Q: The target is the ferritin-like metal-binding protein YciE from Oceanospirillaceae.

Target sequence: MSYRTVGDILEFSEGLHRHASALYEQLRDDTQRERVDMMLKLLADHEQRLATALERYRDGNKAAILNEWHQFEAADVADIVMDAKELHMDISVTELVQLALKVDDYLISAYQQLAAEASSAEVRALFEDLANLEQAEKISAVRAALSVDDW

Starting nanobody, numbered sequentially: QVQLVESGGGSVQAGGSLRLSCAASGNTSGIKAMGWFRQAPGKEREGVAALNWRSGNTYYADSVKGRFTVSLDNAKNTVYLQMNSLKPEDTALYYCAASFLFFGDFIFREKLYDYWGQGTQVTVSA

The predicted pose of the binder on its target:
């Protein structure tokens, strides 16, 4: 059973997004398929925006909020962390979108649970805001993917 | 992109010392951890030493504790591995790796490392 501060949870979430962005950018160096390259750029940018937003949430909150302790298990980190081996030159745009949504869906669920278990109204509002942010960026990523597929 | 370049490998007799360097360049913002891994001939790659970039906390495999020291030079974006009391069993290709994630319990999980160097050979003769 693990306890993490709110700040630690935000830093973990930021890291997941940066990791995903890095993997997408690495595959861009290898692929010659224009549609896959365009989708990889869109997905890498999507993940980078989420990482930046989480950094701003961490910077914009009171120390008292960031230092609150919550039960948070990251025991299944291997299950949510994308591996370079999952990304291959023949990967489809559809498969890329599905991989991108893994991190977003994990975090949405985690934030909703943390909000439900929150010790204060301020922490509840923070995690509710983060769940909404992740959902909004998920919708934006799906819209971008549909535009690439219409090409 | 982050580029990692190892140097300092070579041949040494048992009991000797070597110092490996890993220079990081490119978009290094967001790096949380740096690690050293090694792969001996015919074996799987294993974690050797690692550090948390922010706190400076260090982690070591049991086989190298007390003999190896990992350290960071922030001004040069360079991580070092000081290897003392070298044994023939330390013969391996040594890799530097960088991660945007930090988990103390999982510090030697290769999957969590986003960027890898090309490796530098260390050979320890009896």
């Amino acid at each position: 059973m693990s306890y993490r501060t709110v700040g630690d949870i935000l830093e973990f979430s930021e890291g997941l997004h940066r990791h995903a962005s890095a993997l997408y950018e690495q595959l861009r160096d290898d692929t010659q398929r224009e549609r896959v390259d365009m989708m990889l750029k869109l997905l890498a940018d999507h993940e980078q925006r989420l990482a930046t937003a989480l950094e701003r949430y961490r910077d914009g909150n009171k120390a008292a909020i960031l230092n609150e302790w919550h039960q948070f298990e990251a025991a299944d980190v291997a299950d949510i962390v994308m591996d370079a081996k999952e990304l291959h030159m023949d990967i489809s745009v559809t498969e890329l979108v599905q991989l991108a949504l893994k991190v977003d869906d994990y975090l949405i669920s985690a934030y909703q649970q943390l909000a439900a278990e929150a010790s204060s109204a301020e922490v509840r509002a923070l995690f509710e805001d983060l769940a909404n942010l992740e959902q909004a960026e998920k919708i934006s990523a799906v819209r971008a993917a549909l535009s690439v597929d219409d090409w | 992109q982050v580029q990692l370049v190892e140097s300092g490998g070579g041949s040494v007799q048992a009991g000797g010392s070597l110092r490996l360097s890993c220079a990081a360049s490119g978009n290094t913002s967001g790096i949380k951890a740096m690690g050293w891994f090694r792969q001996a001939p015919g074996k799987e790659r294993e974690g050797v030493a690692a550090l948390n970039w922010r706190s400076g906390n260090t982690y070591y495999a049991d086989s190298v504790k007390g003999r190896f020291t990992v350290s960071l030079d922030n001004a040069k974006n360079t991580v070092y591995l000081q290897m003392n009391s070298l044994k023939p069993e330390d013969t391996a290709l040594y890799y530097c790796a960088a991660s945007f994630l930090f988990f103390g319990d999982f510090i030697f999980r290769e999957k969590l490392y986003d960027y890898w160097g090309q490796g530098t050979q260390v050979t320890v003769s009896a």

A: All structures and binding changes here are computed predictions, not measurements.

Q: In the first round, would Phe100→Tyr with Phe103→Tyr, both in the binder's CDR3, compromise its hold on the target?

A: Unlikely; the hold is predicted to tighten greatly. Tyr100 keeps its packing against target Arg18 and adds Ala22, while Tyr103 lies against target Phe12, Ala74 and Val77 as before. Tyrosine preserves the ring and adds a hydroxyl, which may suit partly exposed sites, but neither substitution can be credited alone. This variant becomes the incumbent, the best design so far.

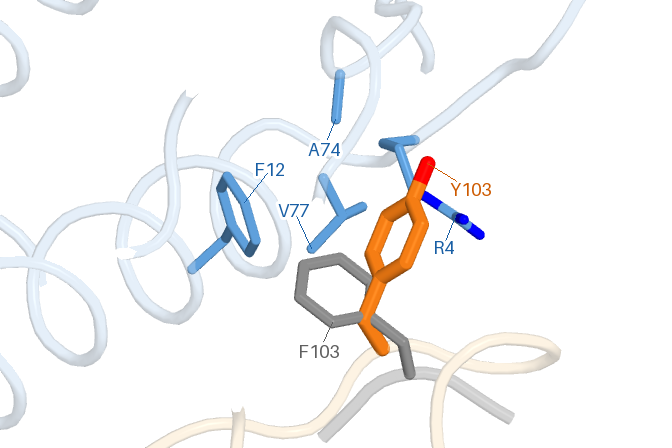
Phe103→Tyr near target Arg4, Phe12, Ala74 and Val77, with the old side chain gray, the new one orange and target residues blue. Only one of the repeated predictions is pictured each time, with dashes for its possible hydrogen bonds; a bond that most other predictions lack is treated as absent in the text.

Q: Do Tyr100→Pro and Tyr103→Lys push affinity up or down?

A: Far down, by prediction, so the incumbent stays. No reliable binding arrangement emerges without the two rings. Proline constrains the loop's backbone, and lysine brings a positive charge to a greasy patch near target Arg4; either could be responsible.

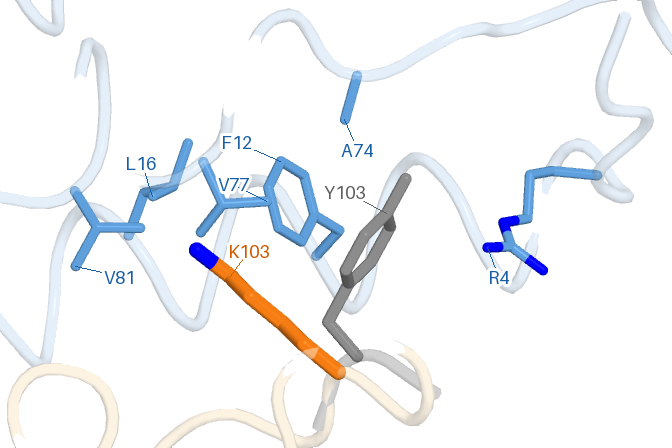
Tyr103→Lys, overlaid on the earlier pose, with target Arg4, Phe12, Ala74 and Val77.

Q: Is the Leu101→Phe variant, also in CDR3, expected to keep, gain or lose binding?

A: It is expected to lose a great deal and is dropped. Leu101 nestles among target Phe12, Gly15, Leu16, His19 and Val81. Phenylalanine misses Val81 and the binder shifts: its Tyr103 gains a hydrogen bond to target Arg4, but its Lys111 loses one to the backbone of target Ala78. The ring seems too bulky for this spot.

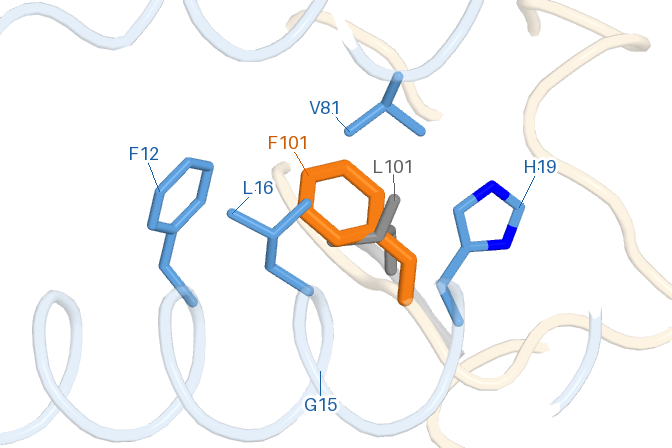
Leu101→Phe among target Phe12, Gly15, Leu16, His19 and Val81.

Q: Assess whether Lys111→Glu in CDR3 is likely to gain or lose affinity.

A: It is likely to lose affinity, and the lysine stays. Lys111 hydrogen-bonds to the backbone of target Ala78 and Val81 and lies against Asp83. Glutamate only grazes target His19, Val81 and Asp83. It cannot donate hydrogen bonds to backbone carbonyls, and the aspartate probably repels it.

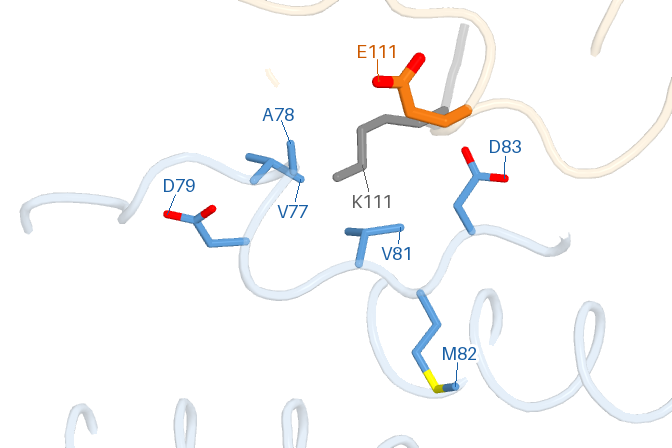
Lys111→Glu beside target Ala78, Val81 and Asp83.

Q: Would Tyr115→Met, at the end of CDR3, weaken the binder's grip?

A: Yes, the prediction is a severe loss, so it is discarded. Tyr115 only brushes target Ala22 and Gln26, yet the methionine variant has no dependable pose. Such light contacts don't explain the result; the ring may help support the binder's own loop.

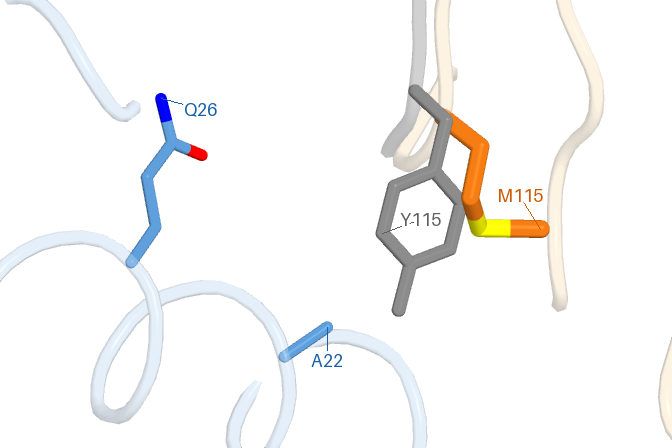
Tyr115→Met near target Ala22 and Gln26.

Q: Which way do Lys32→Tyr in CDR1 and Asp114→Tyr in CDR3 move affinity?

A: Predicted affinity falls steeply, and the incumbent remains. Lys32 rests on target Glu11 and forms a salt bridge with Glu14, while Asp114 hydrogen-bonds to target His19 and, through its backbone, Gln26. With two large rings replacing these charges, the binder finds no convincing placement, and the blame cannot yet be divided.

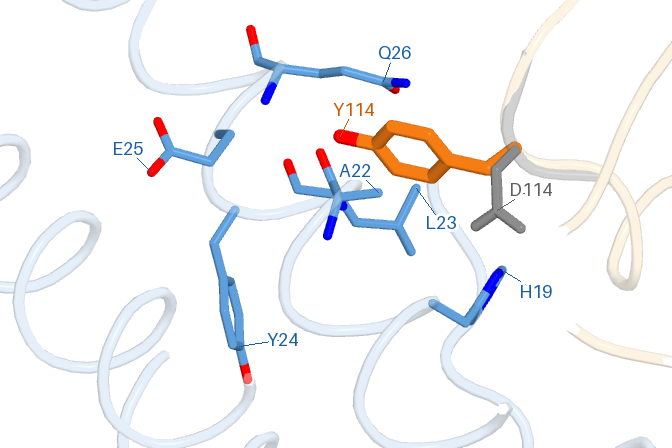
Asp114→Tyr, overlaid on the earlier pose, near target His19, Ala22, Leu23 and Gln26.

Q: Should Lys32→Ala with Tyr100→Phe keep, gain or lose binding?

A: The pair is predicted to lose heavily and is set aside. The modelled complex becomes uncertain. Alanine cannot reach the target's Glu11 and Glu14 as lysine does, and position 100 gives up its hydroxyl. The starting design docks with Phe100, which casts suspicion on the alanine without isolating it.

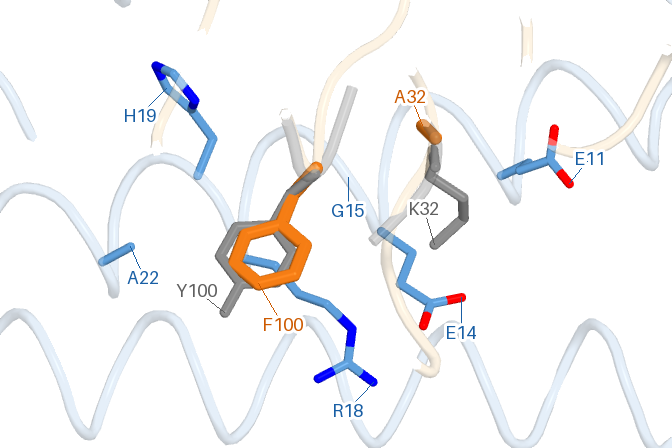
Tyr100→Phe and Lys32→Ala with target Glu11, Glu14, Arg18 and Ala22.

Q: Assess the likely effect of Tyr100→Leu on affinity.

A: A large loss is likely, so the tyrosine stays. Its packing against target Arg18 and Ala22 gives way to no trustworthy pose. Leucine is hydrophobic but lacks a flat face to lay against an arginine, suggesting that ring shape matters here.

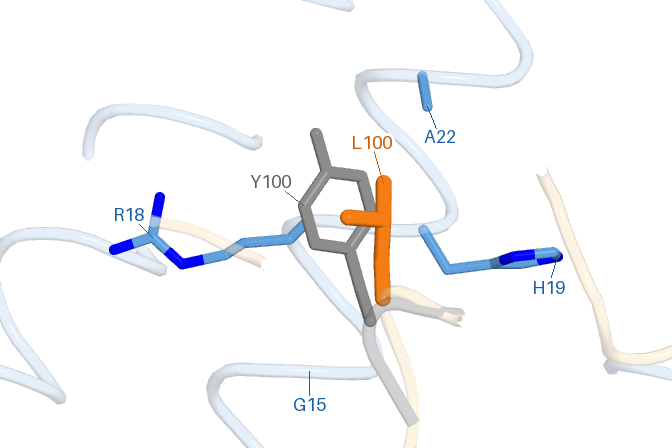
Tyr100→Leu near target Gly15, Arg18, His19 and Ala22.

Q: Would Lys111→Gln compromise the hold on the target?

A: Yes, the modelled hold weakens drastically, and the substitution is rejected. Glutamine loses the hydrogen bonds to the backbone of target Ala78 and Val81 and settles against Met82 and Lys85 instead. New contacts elsewhere don't compensate. Since a neutral side chain also fares poorly, lysine's reach and positive charge both seem useful.

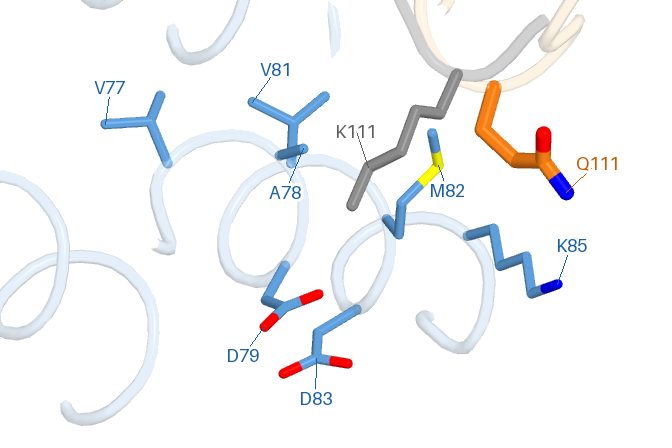
Lys111→Gln with target Ala78, Val81, Met82 and Lys85.

Q: Do Tyr100→Val and Asp114→Gly raise or lower affinity?

A: They lower it sharply in the prediction, leaving the incumbent in place. No credible complex forms. Valine removes the ring from target Arg18, and glycine removes the side chain that bonds to target His19 while loosening the loop. The leucine result suggests that losing the ring could be enough.

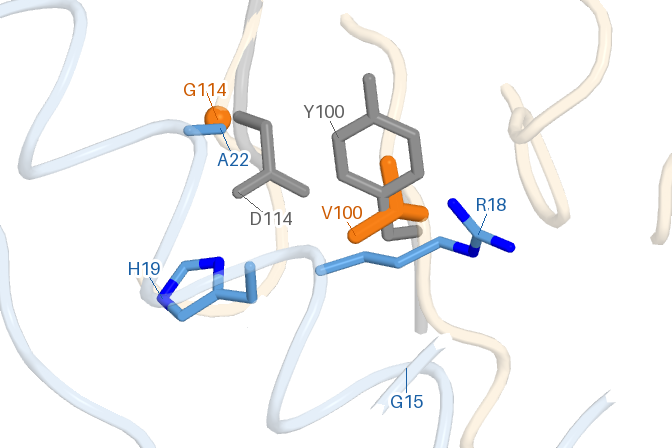
Tyr100→Val and Asp114→Gly, overlaid on the earlier pose, with target Arg18, His19 and Ala22.

Q: Is Lys111→Trp expected to keep, gain or lose binding?

A: It is expected to lose much of it, so Lys111 is retained. The variant cannot be placed with confidence. A rigid, uncharged indole is probably a poor stand-in for a flexible amine that reaches the backbone of target Ala78 and Val81.

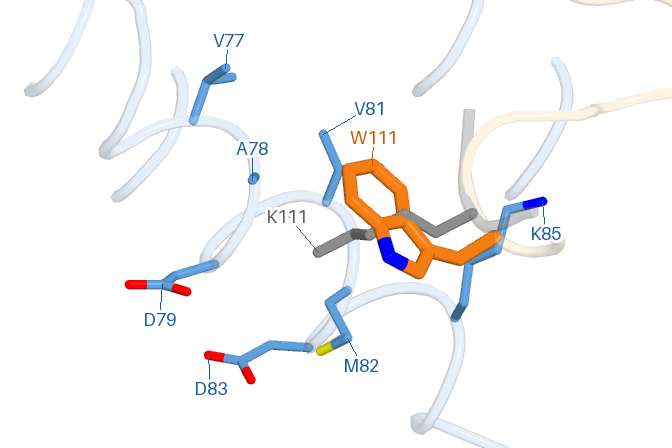
Lys111→Trp beside target Ala78, Val81 and Asp83.

Q: Assess whether Lys32→Tyr with Asp114→Ser gains or loses affinity.

A: The pair likely loses affinity and is not kept. Tyr32 hydrogen-bonds to target Glu11, but the salt bridge to Glu14 is gone. Ser114 preserves the bonds to target His19 and Gln26, while binder Leu101 slips off His19 and Val81. This variant differs from the double tyrosine only at 114 and does dock, so Tyr114 probably contributed to that larger loss.

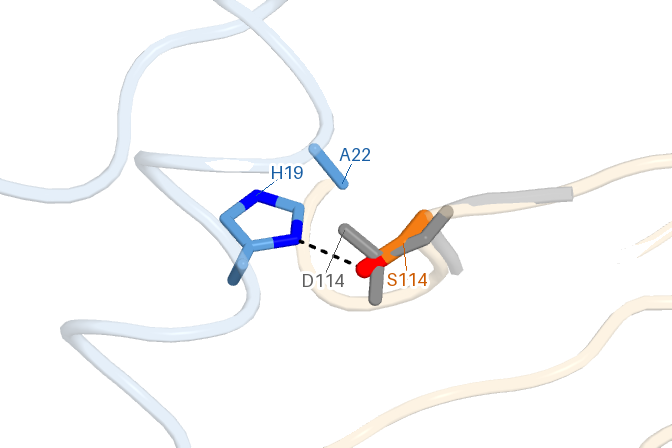
Asp114→Ser near target His19 and Ala22.

Q: Would Lys32→Asp loosen the binder's hold?

A: Yes, it is predicted to loosen greatly, and the incumbent stands. No well-defined pose remains. Aspartate puts a negative charge where lysine faces target Glu11 and Glu14, so repulsion is a plausible cause.

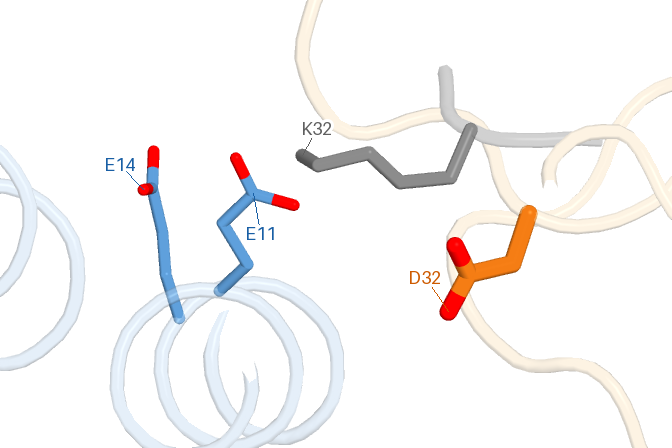
Lys32→Asp facing target Glu11 and Glu14.

Q: Do Tyr100→Gln and Tyr115→Phe send affinity up or down?

A: Well down, as computed, so neither is adopted. The binder's position becomes uncertain. Glutamine takes the ring away from target Arg18, whereas phenylalanine removes only a hydroxyl near target Ala22 and Gln26. Earlier rounds make position 100 the likelier cause, though the two are not separated.

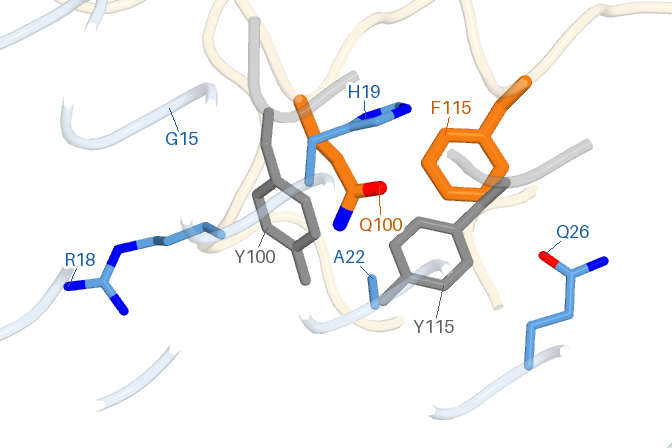
Tyr100→Gln and Tyr115→Phe with target Arg18, Ala22 and Gln26.

Q: Should Leu101→Ile with Tyr103→Glu keep, gain or lose binding?

A: The pair is predicted to gain binding and becomes the incumbent. Ile101 still packs against target Phe12, Gly15, Leu16 and His19, though here it misses Val81. Glu103 trades the ring's hydrophobic packing for a salt bridge with target Arg4, and binder Tyr100 gains contact with target Gly15. The charge pairing is an attractive explanation, but the substitutions arrive together.

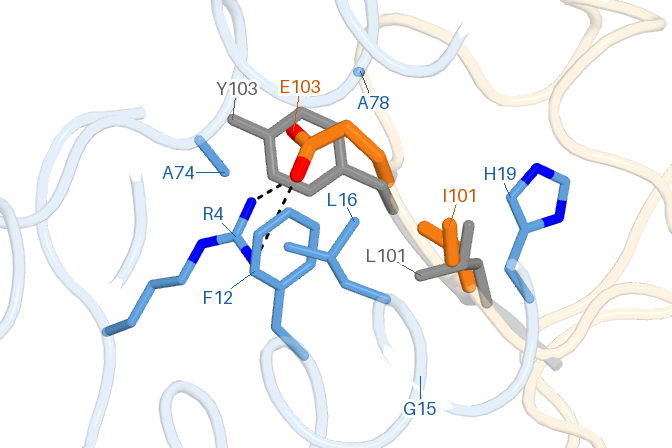
Leu101→Ile and Tyr103→Glu with target Arg4, Phe12, Gly15, Leu16 and His19.

Q: Assess what Asp114→Val is likely to do to affinity.

A: A gain is likely, and this variant takes over as incumbent. Valine gives up the hydrogen bond to target His19, keeps the backbone bond to Gln26 and packs against Ala22 and Leu23. A compact nonpolar group appears to suit that surface better than a charge, even though binder Lys32 and Arg54 lose salt bridges to target Glu14 and Asp8, respectively.

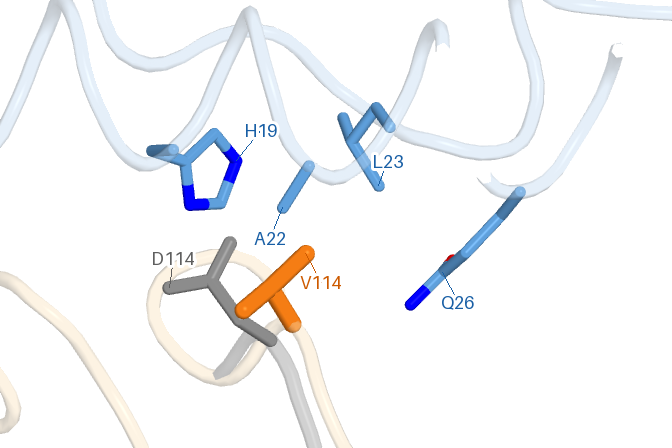
Asp114→Val with target His19, Ala22, Leu23 and Gln26.

Q: Would Arg109→Lys in CDR3 compromise the hold?

A: Unlikely; the predicted hold stays about the same, so the incumbent keeps its arginine. Both side chains are long and positive, and each merely skims target Ala78, leaving little to change.

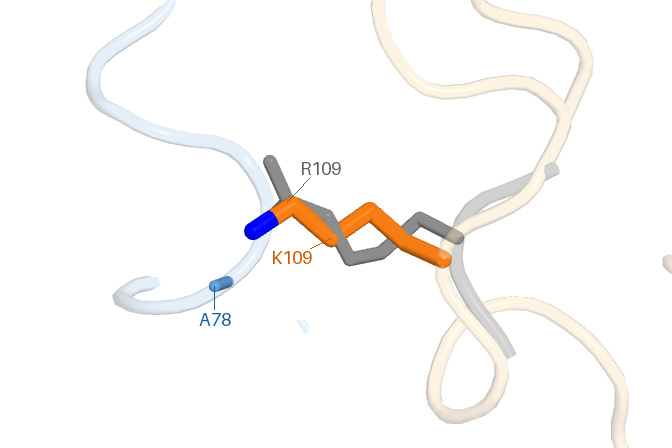
Arg109→Lys near target Ala78.

Q: Do Phe106→Ala and Leu112→Ile, both in CDR3, push affinity up or down?

A: Neither direction, the predictions suggest, and the incumbent is unchanged. Phe106 only grazes target Ala74 and Ala75, and alanine makes no lasting contact. Ile112 replaces packing on target Val81 with light touches on His19, Val77 and Val81. The ring at 106 seems to add little in this design.

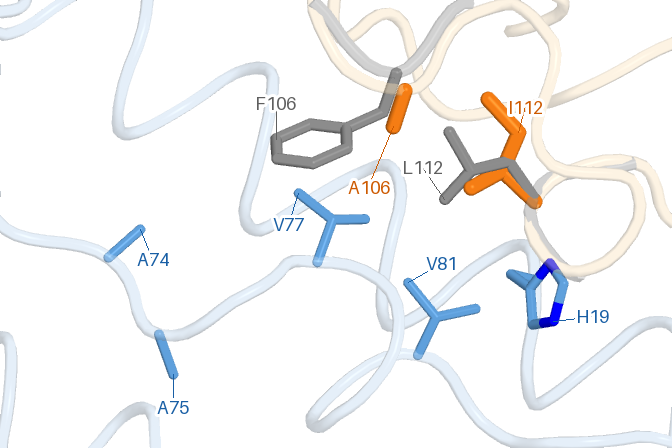
Leu112→Ile and Phe106→Ala with target His19, Ala74, Ala75, Val77 and Val81.

Q: Which design is best overall?

A: The incumbent, carrying Phe100→Tyr, Leu101→Ile, Phe103→Glu and Asp114→Val, is predicted to bind far better than the start, with a confidently modelled interface.

Final sequence: QVQLVESGGGSVQAGGSLRLSCAASGNTSGIKAMGWFRQAPGKEREGVAALNWRSGNTYYADSVKGRFTVSLDNAKNTVYLQMNSLKPEDTALYYCAASYIFEGDFIFREKLYVYWGQGTQVTVSA

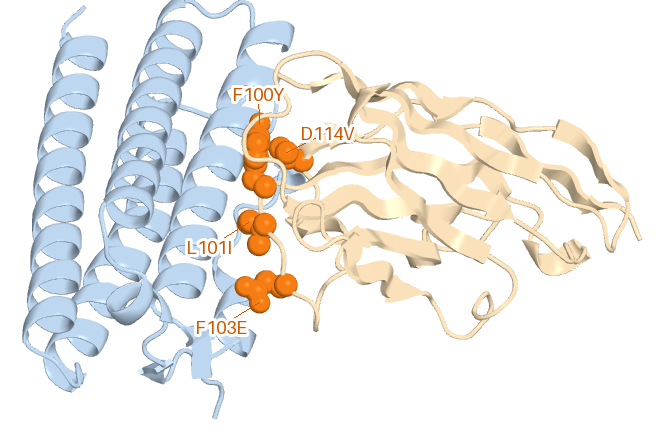
The whole final complex, target pale blue and binder pale orange, with side chains that differ from the start as orange spheres.

Q: What does this target want from a binder?

A: The predictions favor a CDR3 that lays nonpolar side chains on the target's helices, flanked by complementary charges. Binder position 100 wants an aromatic ring against target Gly15 and Arg18. Position 101 suits leucine or isoleucine among target Phe12, Leu16, His19 and Val81, and 114 suits valine against target Ala22 and Leu23. In the final model, binder Glu103 pairs with target Arg4 while also touching Phe12 and Val77. Binder Lys111 bonds to the backbone of target Ala78 and Val81, and binder Lys32 and Arg54 meet target Glu11.

The predictions argue against losing the ring at 100, phenylalanine at 101, tyrosine at 114, a negative charge at 32, and replacing Lys111 or Tyr115. Positions 106, 109 and 112 appear more forgiving, at least for the substitutions tried.